The target is the penicillinase repressor from Bacillota: MKKYEVTNKELDVLKILWESQKSLTAKDIHTINPDLVLSTIQISLKKLIKKKLIEVKDIVYSGTVLTRSYVPLVSEEAFVIDQYAGLNISVLLSEFLGNSSSEKMSEELEELEEILRQKKRDLQ

The starting binder is a nanobody, numbered sequentially along its chain: QLQLVESGGGLVQAGGSLRLSCTASGSADLMGWFRQGPGKEREFVAVIDLDNGLTYYVDSVKGRFTISRDNAKNTLYLQMNSLKSEDTAVYYCAAQNLGGTGKLYWGKGTRVTVSS

Folding the sequences together gives this model.
């Protein structure tokens, strides 16, 4: 059962926020993707706040206007897992590991082993 | 049409306090205060987000000024303590709705004079 339901425009905005290392204003989002008109961005941000997928980080003054800056509340990974509840996780991990470099794969395997150990403890 | 009416300006000695009020005719997403000193451009002072209560202040007034709102009276306040001569300005109430054009609405201003 999905926790997060978003429109395509809302997802476009979310993706921009996930890729950013800083909070962004609606104008920042428009600058990154000019195909999203500012009014659509503002509507999408309002809906995403109501859905608790993002929050207002700061108020920003740009010399002529006051505006909000935004950050995501939910990681892209958590969102993807919610959207694809029927995924076979073993197949997904096999595909991911098959595309990784040897050094990156070794680091990820160590993290995955620790996650699996923790989850097995939780099931007991 | 959103209208804003300021009050509470006056003459005060340095170190003194003053409270400004702004009554709004309607709702807004953000409300705040700007000021314009003699021979200077209008500058931001403080803002409150009316949905979540988040506030932000220009560095020169932090710890001295407090922005607040009485929702029942639809009135915005600026409590100004430890006033300095540099705070002498016309103070403007401002409001902004973020879902539309982003237009700022302005009051006519109230004068604050800080004497030594």
């Amino acid at each position: 059962m999905k926790k997060y339901e978003v429109t395509n425009k809302e997802l476009d905005v979310l993706k921009i926020l996930w890729e950013s290392q800083k909070s962004l204003t609606a104008k920042d989002i428009h600058t990154i993707n000019p195909d999203l008109v500012l009014s659509t961005i503002q509507i999408s941000l309002k809906k995403l706040i109501k859905k608790k997928l993002i929050e207002v980080k700061d108020i920003v003054y740009s010399g002529t206007v006051l505006t909000r800056s935004y950050v995501p509340l939910v990681s892209e990974e958590a969102f993807v897992i919610d959207q694809y509840a029927g995924l076979n996780i073993s197949v997904l991990l096999s595909e991911f590991l098959g595309n990784s470099s040897s050094e990156k794969m070794s680091e990820e395997l160590e993290e995955l082993e620790e996650i699996l150990r923790q989850k097995k403890r939780d099931l007991q | 049409q959103l209208q804003l009416v300021e009050s509470g300006g006056g003459l005060v000695q340095a170190g003194g306090s003053l409270r400004l009020s702004c009554t709004a005719s309607g709702s807004a997403d953000l409300m705040g205060w700007f000021r314009q000193g003699p021979g200077k451009e209008r500058e931001f002072v403080a803002v409150i987000d009316l949905d979540n209560g988040l506030t932000y202040y220009v560095d020169s007034v932090k710890g001295r000024f407090t922005i607040s709102r009485d929702n029942a009276k639809n009135t915005l306040y600026l409590q100004m303590n430890s006033l300095k001569s540099e705070d002498t300005a016309v103070y403007y109430c401002a409001a902004q709705n973020l879902g539309g054009t982003g237009k700022l609405y302005w009051g006519k201003g109230t004068r604050v004079t800080v004497s030594s």

All structures and changes in binding described here come from computer prediction, and none has been measured in the lab.

## Leu54→Arg

In the starting design, our first parent, Leu54 rests against the target's Val56 and Asp58. How does Leu54→Arg rate as a substitution? Harmful to predicted binding, most likely.

The mutant has no reliable modelled position on the target, so there are no new contacts to inspect. Trading a compact hydrophobic side chain for a long, charged one may remove support that this parent needs.

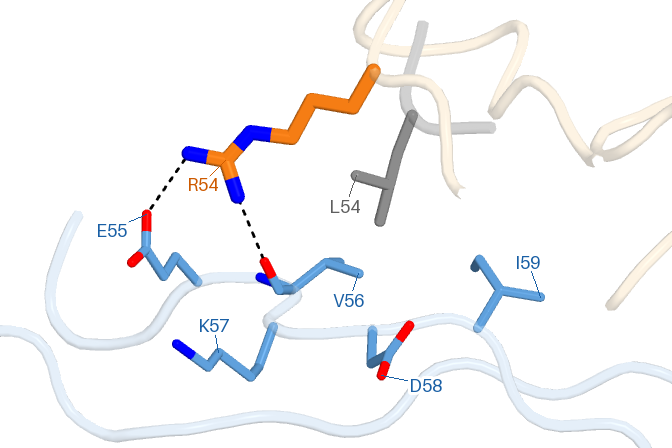
Leu54→Arg near target residues Val56, Asp58 and Ile59, with the old side chain in gray, the new one in orange and the target's residues in blue. Dashes in these pictures mark polar contacts in a single prediction; only those that persist from model to model count as bonds in the text.

## Thr101→Gly

The binder's Thr101 has no consistent contact with the target. Is binding tighter or looser after Thr101→Gly? Neither, really: the prediction is about the same, and the parent stays.

Glycine finds no steady partner either. In this parent, the threonine side chain seems to contribute little.

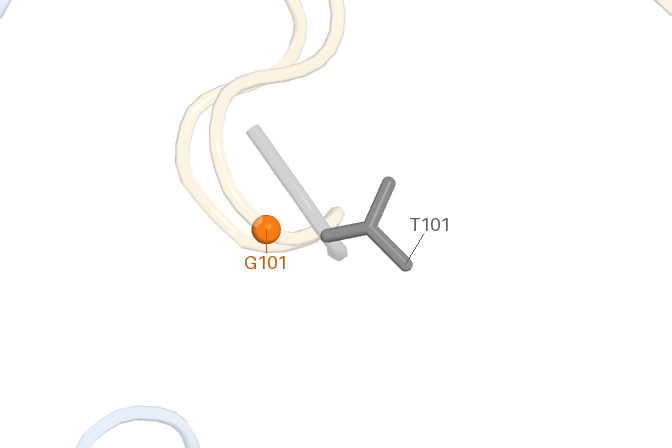
Thr101→Gly, with no target residue close enough to be drawn.

## Gln96→Ser

The binder's Gln96 lies against target Leu66 and hydrogen-bonds to its backbone. Can the Gln96→Ser mutant out-bind the parent? Yes, it is predicted to, and it becomes the new parent.

Serine only grazes Leu66, but its neighbors rearrange. Binder Gly99 gains a backbone-to-backbone hydrogen bond with target Arg68, and binder Thr101 bonds to target Gln42, while binder Leu98 comes off Arg68. The smaller side chain may let this loop settle more comfortably.

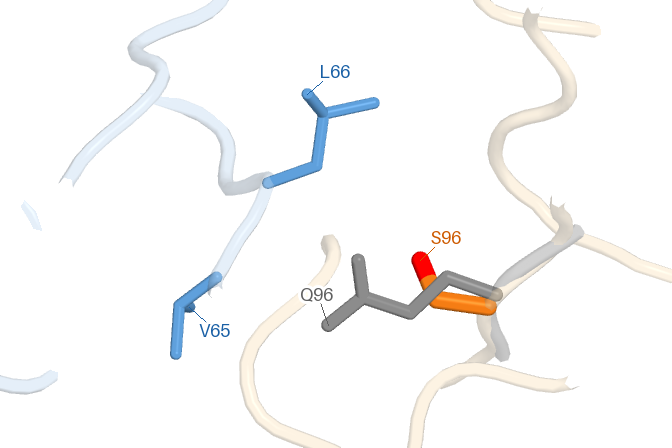
Gln96→Ser beside target Val65 and Leu66.

## Leu98→Glu

The binder's Leu98 leans on target Gln42 and hydrogen-bonds to it through its own backbone. What does Leu98→Glu do for binding? It is predicted to do harm.

Glutamate forms a salt bridge with target Lys46, and the binder shifts. New contacts appear with target Leu66 and Arg68, but binder Leu54 leaves target Asp58 and Ile59, and binder Gly99 loses its bond to Arg68. In this parent, the gains apparently fail to cover the losses.

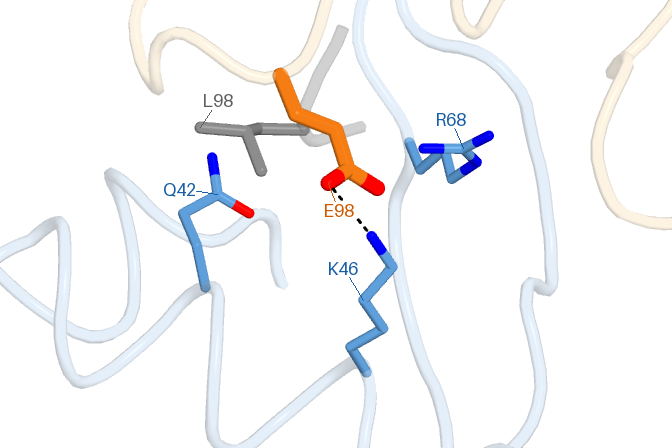
Leu98→Glu among target Gln42, Lys46 and Arg68.

## Ile48→Val + Asn52→Met

The binder's Ile48 and Asn52 just brush target Ile59 and Val56, respectively. Tighter or looser after Ile48→Val + Asn52→Met? Looser, by the prediction.

Val48 has no lasting contact, Met52 reaches target Ile49, and binder Leu54 loses its hold on target Asp58 and Ile59. That loss may explain the result, though neither substitution can be blamed individually.

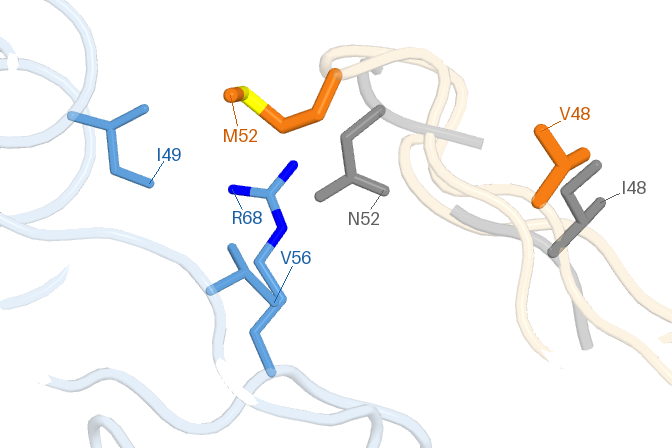
Ile48→Val + Asn52→Met with target Ile49, Val56 and Arg68.

## Leu54→Lys + Gly102→Tyr

In the parent, Leu54 sits against target Asp58 and Ile59, while Gly102 has no regular partner. Can Leu54→Lys + Gly102→Tyr beat it? No, its predicted binding falls short.

Lys54 only skims target Glu55 and Val56. Tyr102 meets target Leu38, and binder Tyr56 settles against target Asp58. These additions may not make up for the leucine's packing, but the two substitutions' effects cannot be separated.

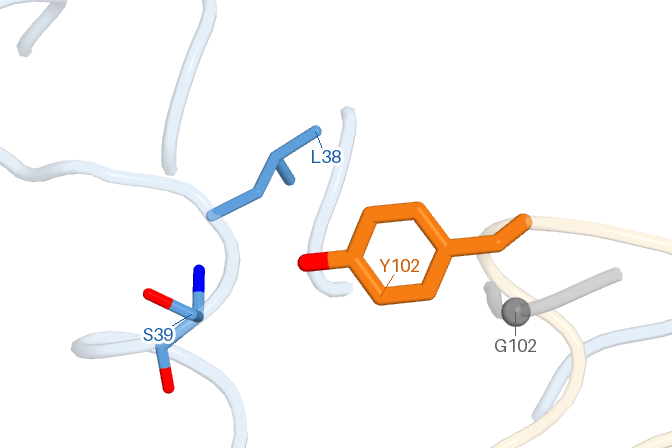
Gly102→Tyr beside target Leu38 and Ser39.

## Leu54→Arg with Ser96 in place

The parent now carries Ser96, and its Leu54 contacts target Asp58 and Ile59. How does Leu54→Arg rate in this setting? Most likely harmful, with weaker computed binding.

This time there is a structure to read: Arg54 hydrogen-bonds to the backbone of target Val56. On its own, that bond seems a poor exchange for the leucine's packing.

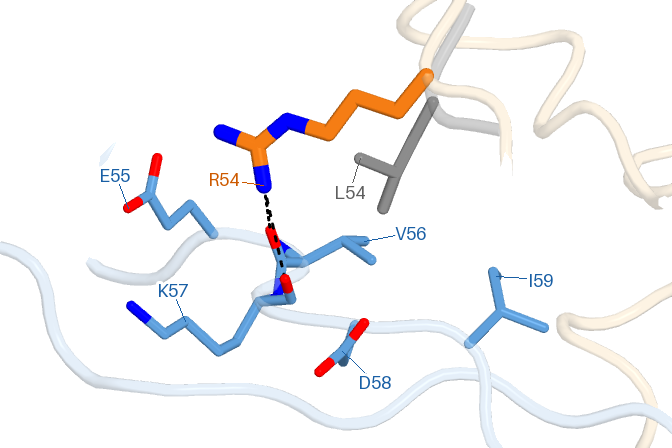
Leu54→Arg alongside the target stretch from Glu55 to Ile59.

## Asp29→Trp + Thr101→Glu

Binder Asp29 makes glancing contact with target Arg68, and binder Thr101 touches and hydrogen-bonds to target Gln42. Does Asp29→Trp + Thr101→Glu tighten or loosen binding? It loosens the modelled binding.

Trp29 lies against Arg68, while Glu101 contacts target Leu38 instead of Gln42. The cost could come from the added bulk, the altered charges or both.

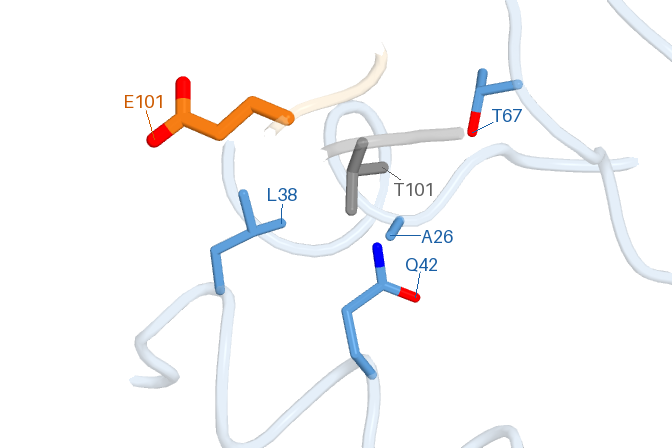
Thr101→Glu with target Ala26, Leu38, Gln42 and Thr67.

## Asp49→Gly + Gly99→Tyr

Binder Asp49 forms a salt bridge with target Arg68, and the backbone of binder Gly99 bonds to target Thr67 and Arg68. Can Asp49→Gly + Gly99→Tyr out-bind the parent? No, it is predicted to fall far short.

No dependable binding arrangement emerges. One substitution deletes a charge pair and the other puts a large ring where the backbone approaches the target closely, so either could be responsible.

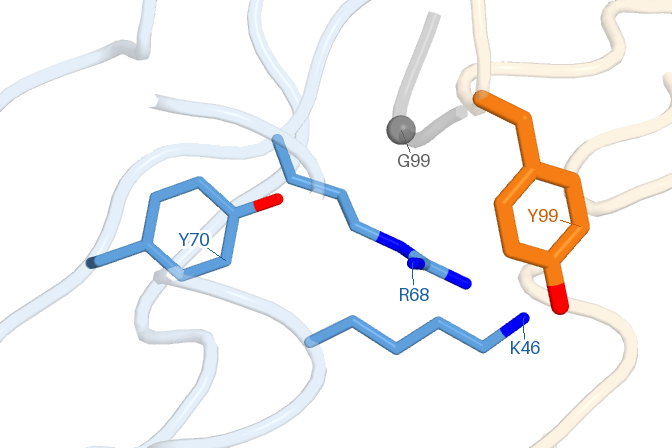
Gly99→Tyr, laid onto the parent's pose, near target Lys46, Arg68 and Tyr70.

## Thr101→Asn

The parent's Thr101 rests on target Gln42 and shares a hydrogen bond with it. How should we rate Thr101→Asn? Neutral, most likely: predicted binding is about level, so the parent is kept.

Asn101 contacts target Leu38 instead. Binder Ser96 gains a bond to the backbone of target Leu66, and binder Leu98 meets target Thr67 and Arg68, while binder Gly99 loses its bond to Arg68. The changes appear to cancel.

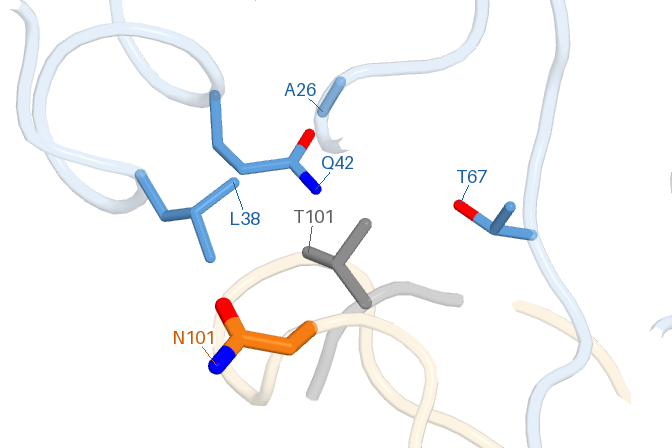
Thr101→Asn near target Leu38, Gln42 and Thr67.

## Asp29→Trp

Binder Asp29 only just reaches target Arg68. Tighter or looser with Asp29→Trp alone? Much looser, according to the prediction.

Trp29 lands on target Lys46 and the binder moves. It gains hydrogen bonds to the backbone of target Leu66, but loses those from its Leu98 and Thr101 to target Gln42 and from its Gly99 to Arg68. A lightly engaged position, it seems, is not necessarily free space for a large ring.

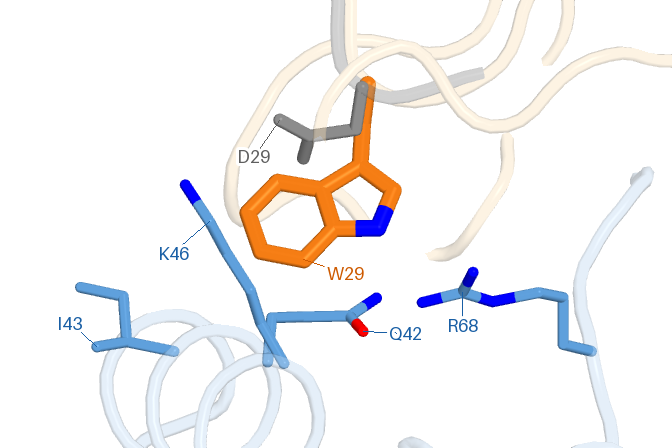
Asp29→Trp, with the old binder laid onto the new pose, near target Gln42, Lys46 and Arg68.

## Leu98→Ser

Binder Leu98 holds target Gln42 through packing and a backbone hydrogen bond. Can the Leu98→Ser mutant do better? No, its expected binding is far weaker.

Serine keeps no steady contact. Binder Gly99 also loses its bond to target Arg68, and binder Leu54 parts from target Asp58 and Ile59. A side chain this short may be unable to brace the loop, with effects that spread across the interface.

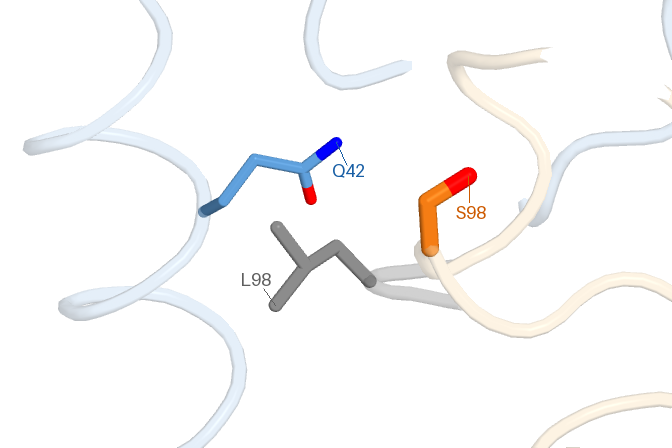
Leu98→Ser beside target Gln42.

## Leu54→Trp

The parent's Leu54 nestles against target Asp58 and Ile59. How does the larger hydrophobic side chain of Leu54→Trp rate? Very harmful to predicted binding.

Tryptophan finds no stable contact, and the binder repositions. Its Asp29 gains a salt bridge with target Lys46, among other new contacts, but its Gly99 and Thr101 lose their bonds to target Arg68 and Gln42. The rigid ring probably fits poorly against this target strand.

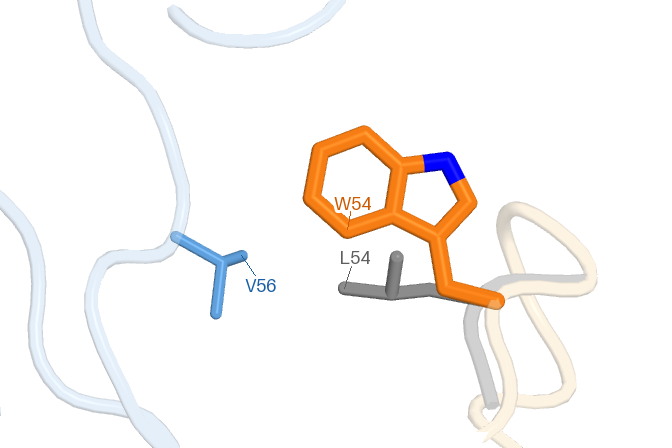
Leu54→Trp near target Val56, with the old binder laid onto the new pose.

## Leu30→Asp + Asp51→Ala

Binder Leu30 sits among target Ile59, Leu66 and Thr67, and binder Asp51 forms a salt bridge with target Arg68. Is binding tighter or looser after Leu30→Asp + Asp51→Ala? Far looser, as computed.

The mutant cannot be placed on the target with confidence. Putting a charge into a largely hydrophobic patch and removing a salt bridge are both plausible causes.

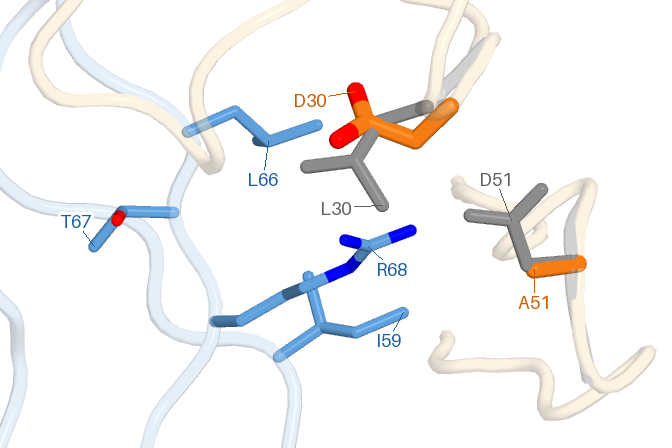
Leu30→Asp + Asp51→Ala, laid onto the parent's pose, with target Ile59, Leu66, Thr67 and Arg68.

## Asp49→Tyr

Binder Asp49 pairs its negative charge with target Arg68. Can Asp49→Tyr outdo the parent? No, predicted binding drops a long way.

Again the structure is too uncertain to read. This single substitution points to Asp49 itself, and since the earlier glycine mutant also fares badly, lost charge is a plausible common cause.

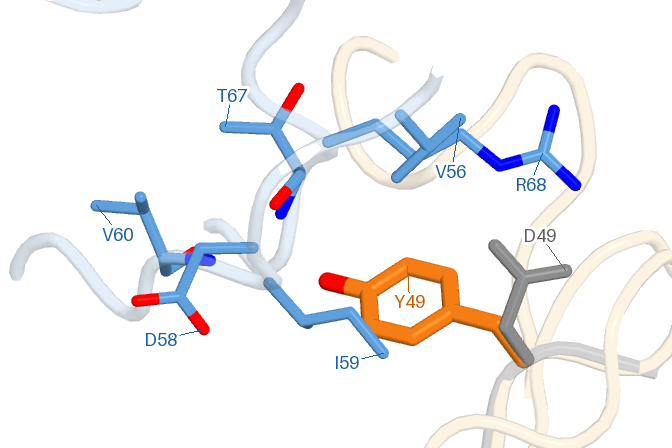
Asp49→Tyr, laid onto the parent's pose, near target Asp58, Ile59 and Arg68.

## Leu54→Arg + Leu98→Glu

Binder Leu54 contacts target Asp58 and Ile59, while binder Leu98 touches and bonds to target Gln42. How does Leu54→Arg + Leu98→Glu rate? Beneficial, most likely: predicted binding improves, and this mutant becomes the parent.

Arg54 hydrogen-bonds to the backbone of target Val56, while Glu98 has no consistent contact. Binder Asp29 and Leu30 engage target Arg68, and binder Ser96 bonds to the backbone of target Leu66. The bonds from binder Gly99 to Arg68 and binder Thr101 to Gln42 disappear.

Each substitution alone weakens the same parent's predicted binding. One reading is that Glu98 favors an arrangement in which Leu54 loses its packing, whereas the longer, flexible arginine can still reach the target.

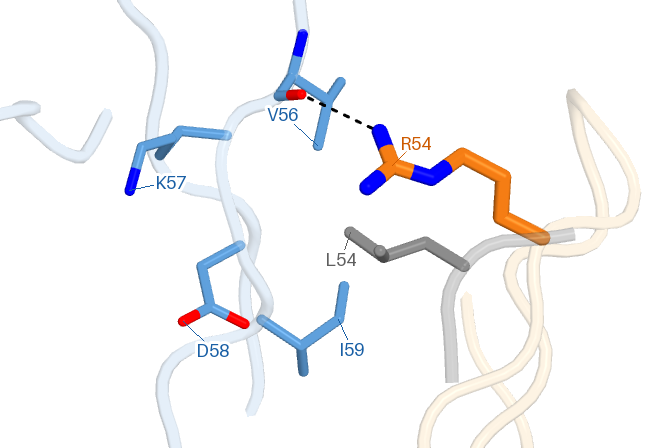
Leu54→Arg beside target Val56, Lys57, Asp58 and Ile59.

## Thr101→Gly with Arg54, Ser96 and Glu98 in place

In this parent, Thr101 lightly brushes target Leu38 and Val65. Tighter or looser after Thr101→Gly? Tighter, by the prediction, and the substitution is kept.

Glycine makes the same faint contacts, but binder Glu98 gains a hydrogen bond to target Gln42, and binder Asp29 closes against target Arg68. Glycine's flexibility may help the loop position Glu98, which would explain why the same substitution does little in the starting design.

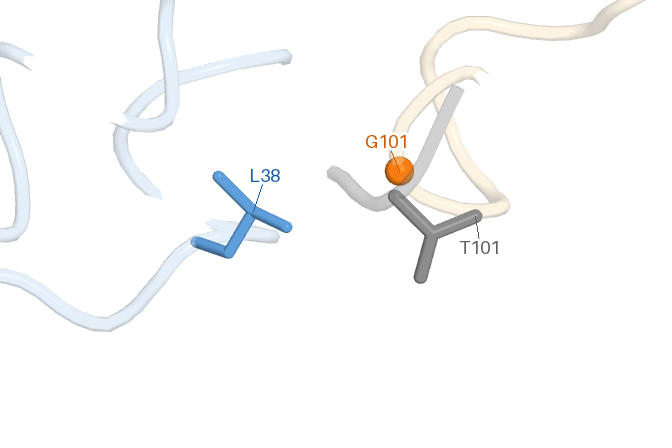
Thr101→Gly beside target Leu38.

## What the target wants

The best design carries Leu54→Arg + Gln96→Ser + Leu98→Glu + Thr101→Gly. It has a confidently modelled interface and is predicted to bind far better than the start.

Its sequence is: QLQLVESGGGLVQAGGSLRLSCTASGSADLMGWFRQGPGKEREFVAVIDLDNGRTYYVDSVKGRFTISRDNAKNTLYLQMNSLKSEDTAVYYCAASNEGGGGKLYWGKGTRVTVSS

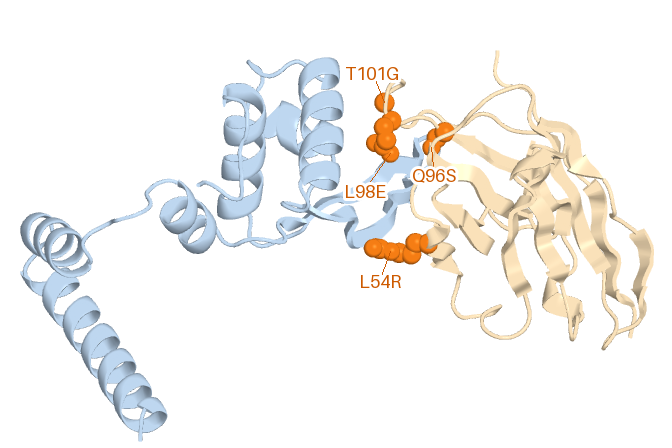
The final complex, with the target in pale blue, the binder in pale orange and side chains that differ from the start as orange spheres.

The predictions favor acidic partners for target Arg68, supplied by binder Asp49 and Asp51. They also favor hydrophobic and aromatic cover for target Ile59, Tyr61 and Leu66, shared among binder Leu30, Phe34, Phe44, Val47, Tyr56 and Leu104, although none of these is tested alone.

The binder's long loop does best with a small serine at 96, glutamate at 98 and glycine at 101. In that arrangement, Ser96 and Gly102 bond to the backbone of target Leu66, Leu104 to that of target Thr64, and Glu98 to target Gln42, Thr67 and Arg68. Glu98 is favored together with Arg54, which reaches the backbone of target Val56, so the two belong in a design as a pair.

The predictions disfavor tryptophan at binder positions 29 and 54, serine at 98, and replacing Asp49. They also count against adding a charge at 30 while removing the one at 51.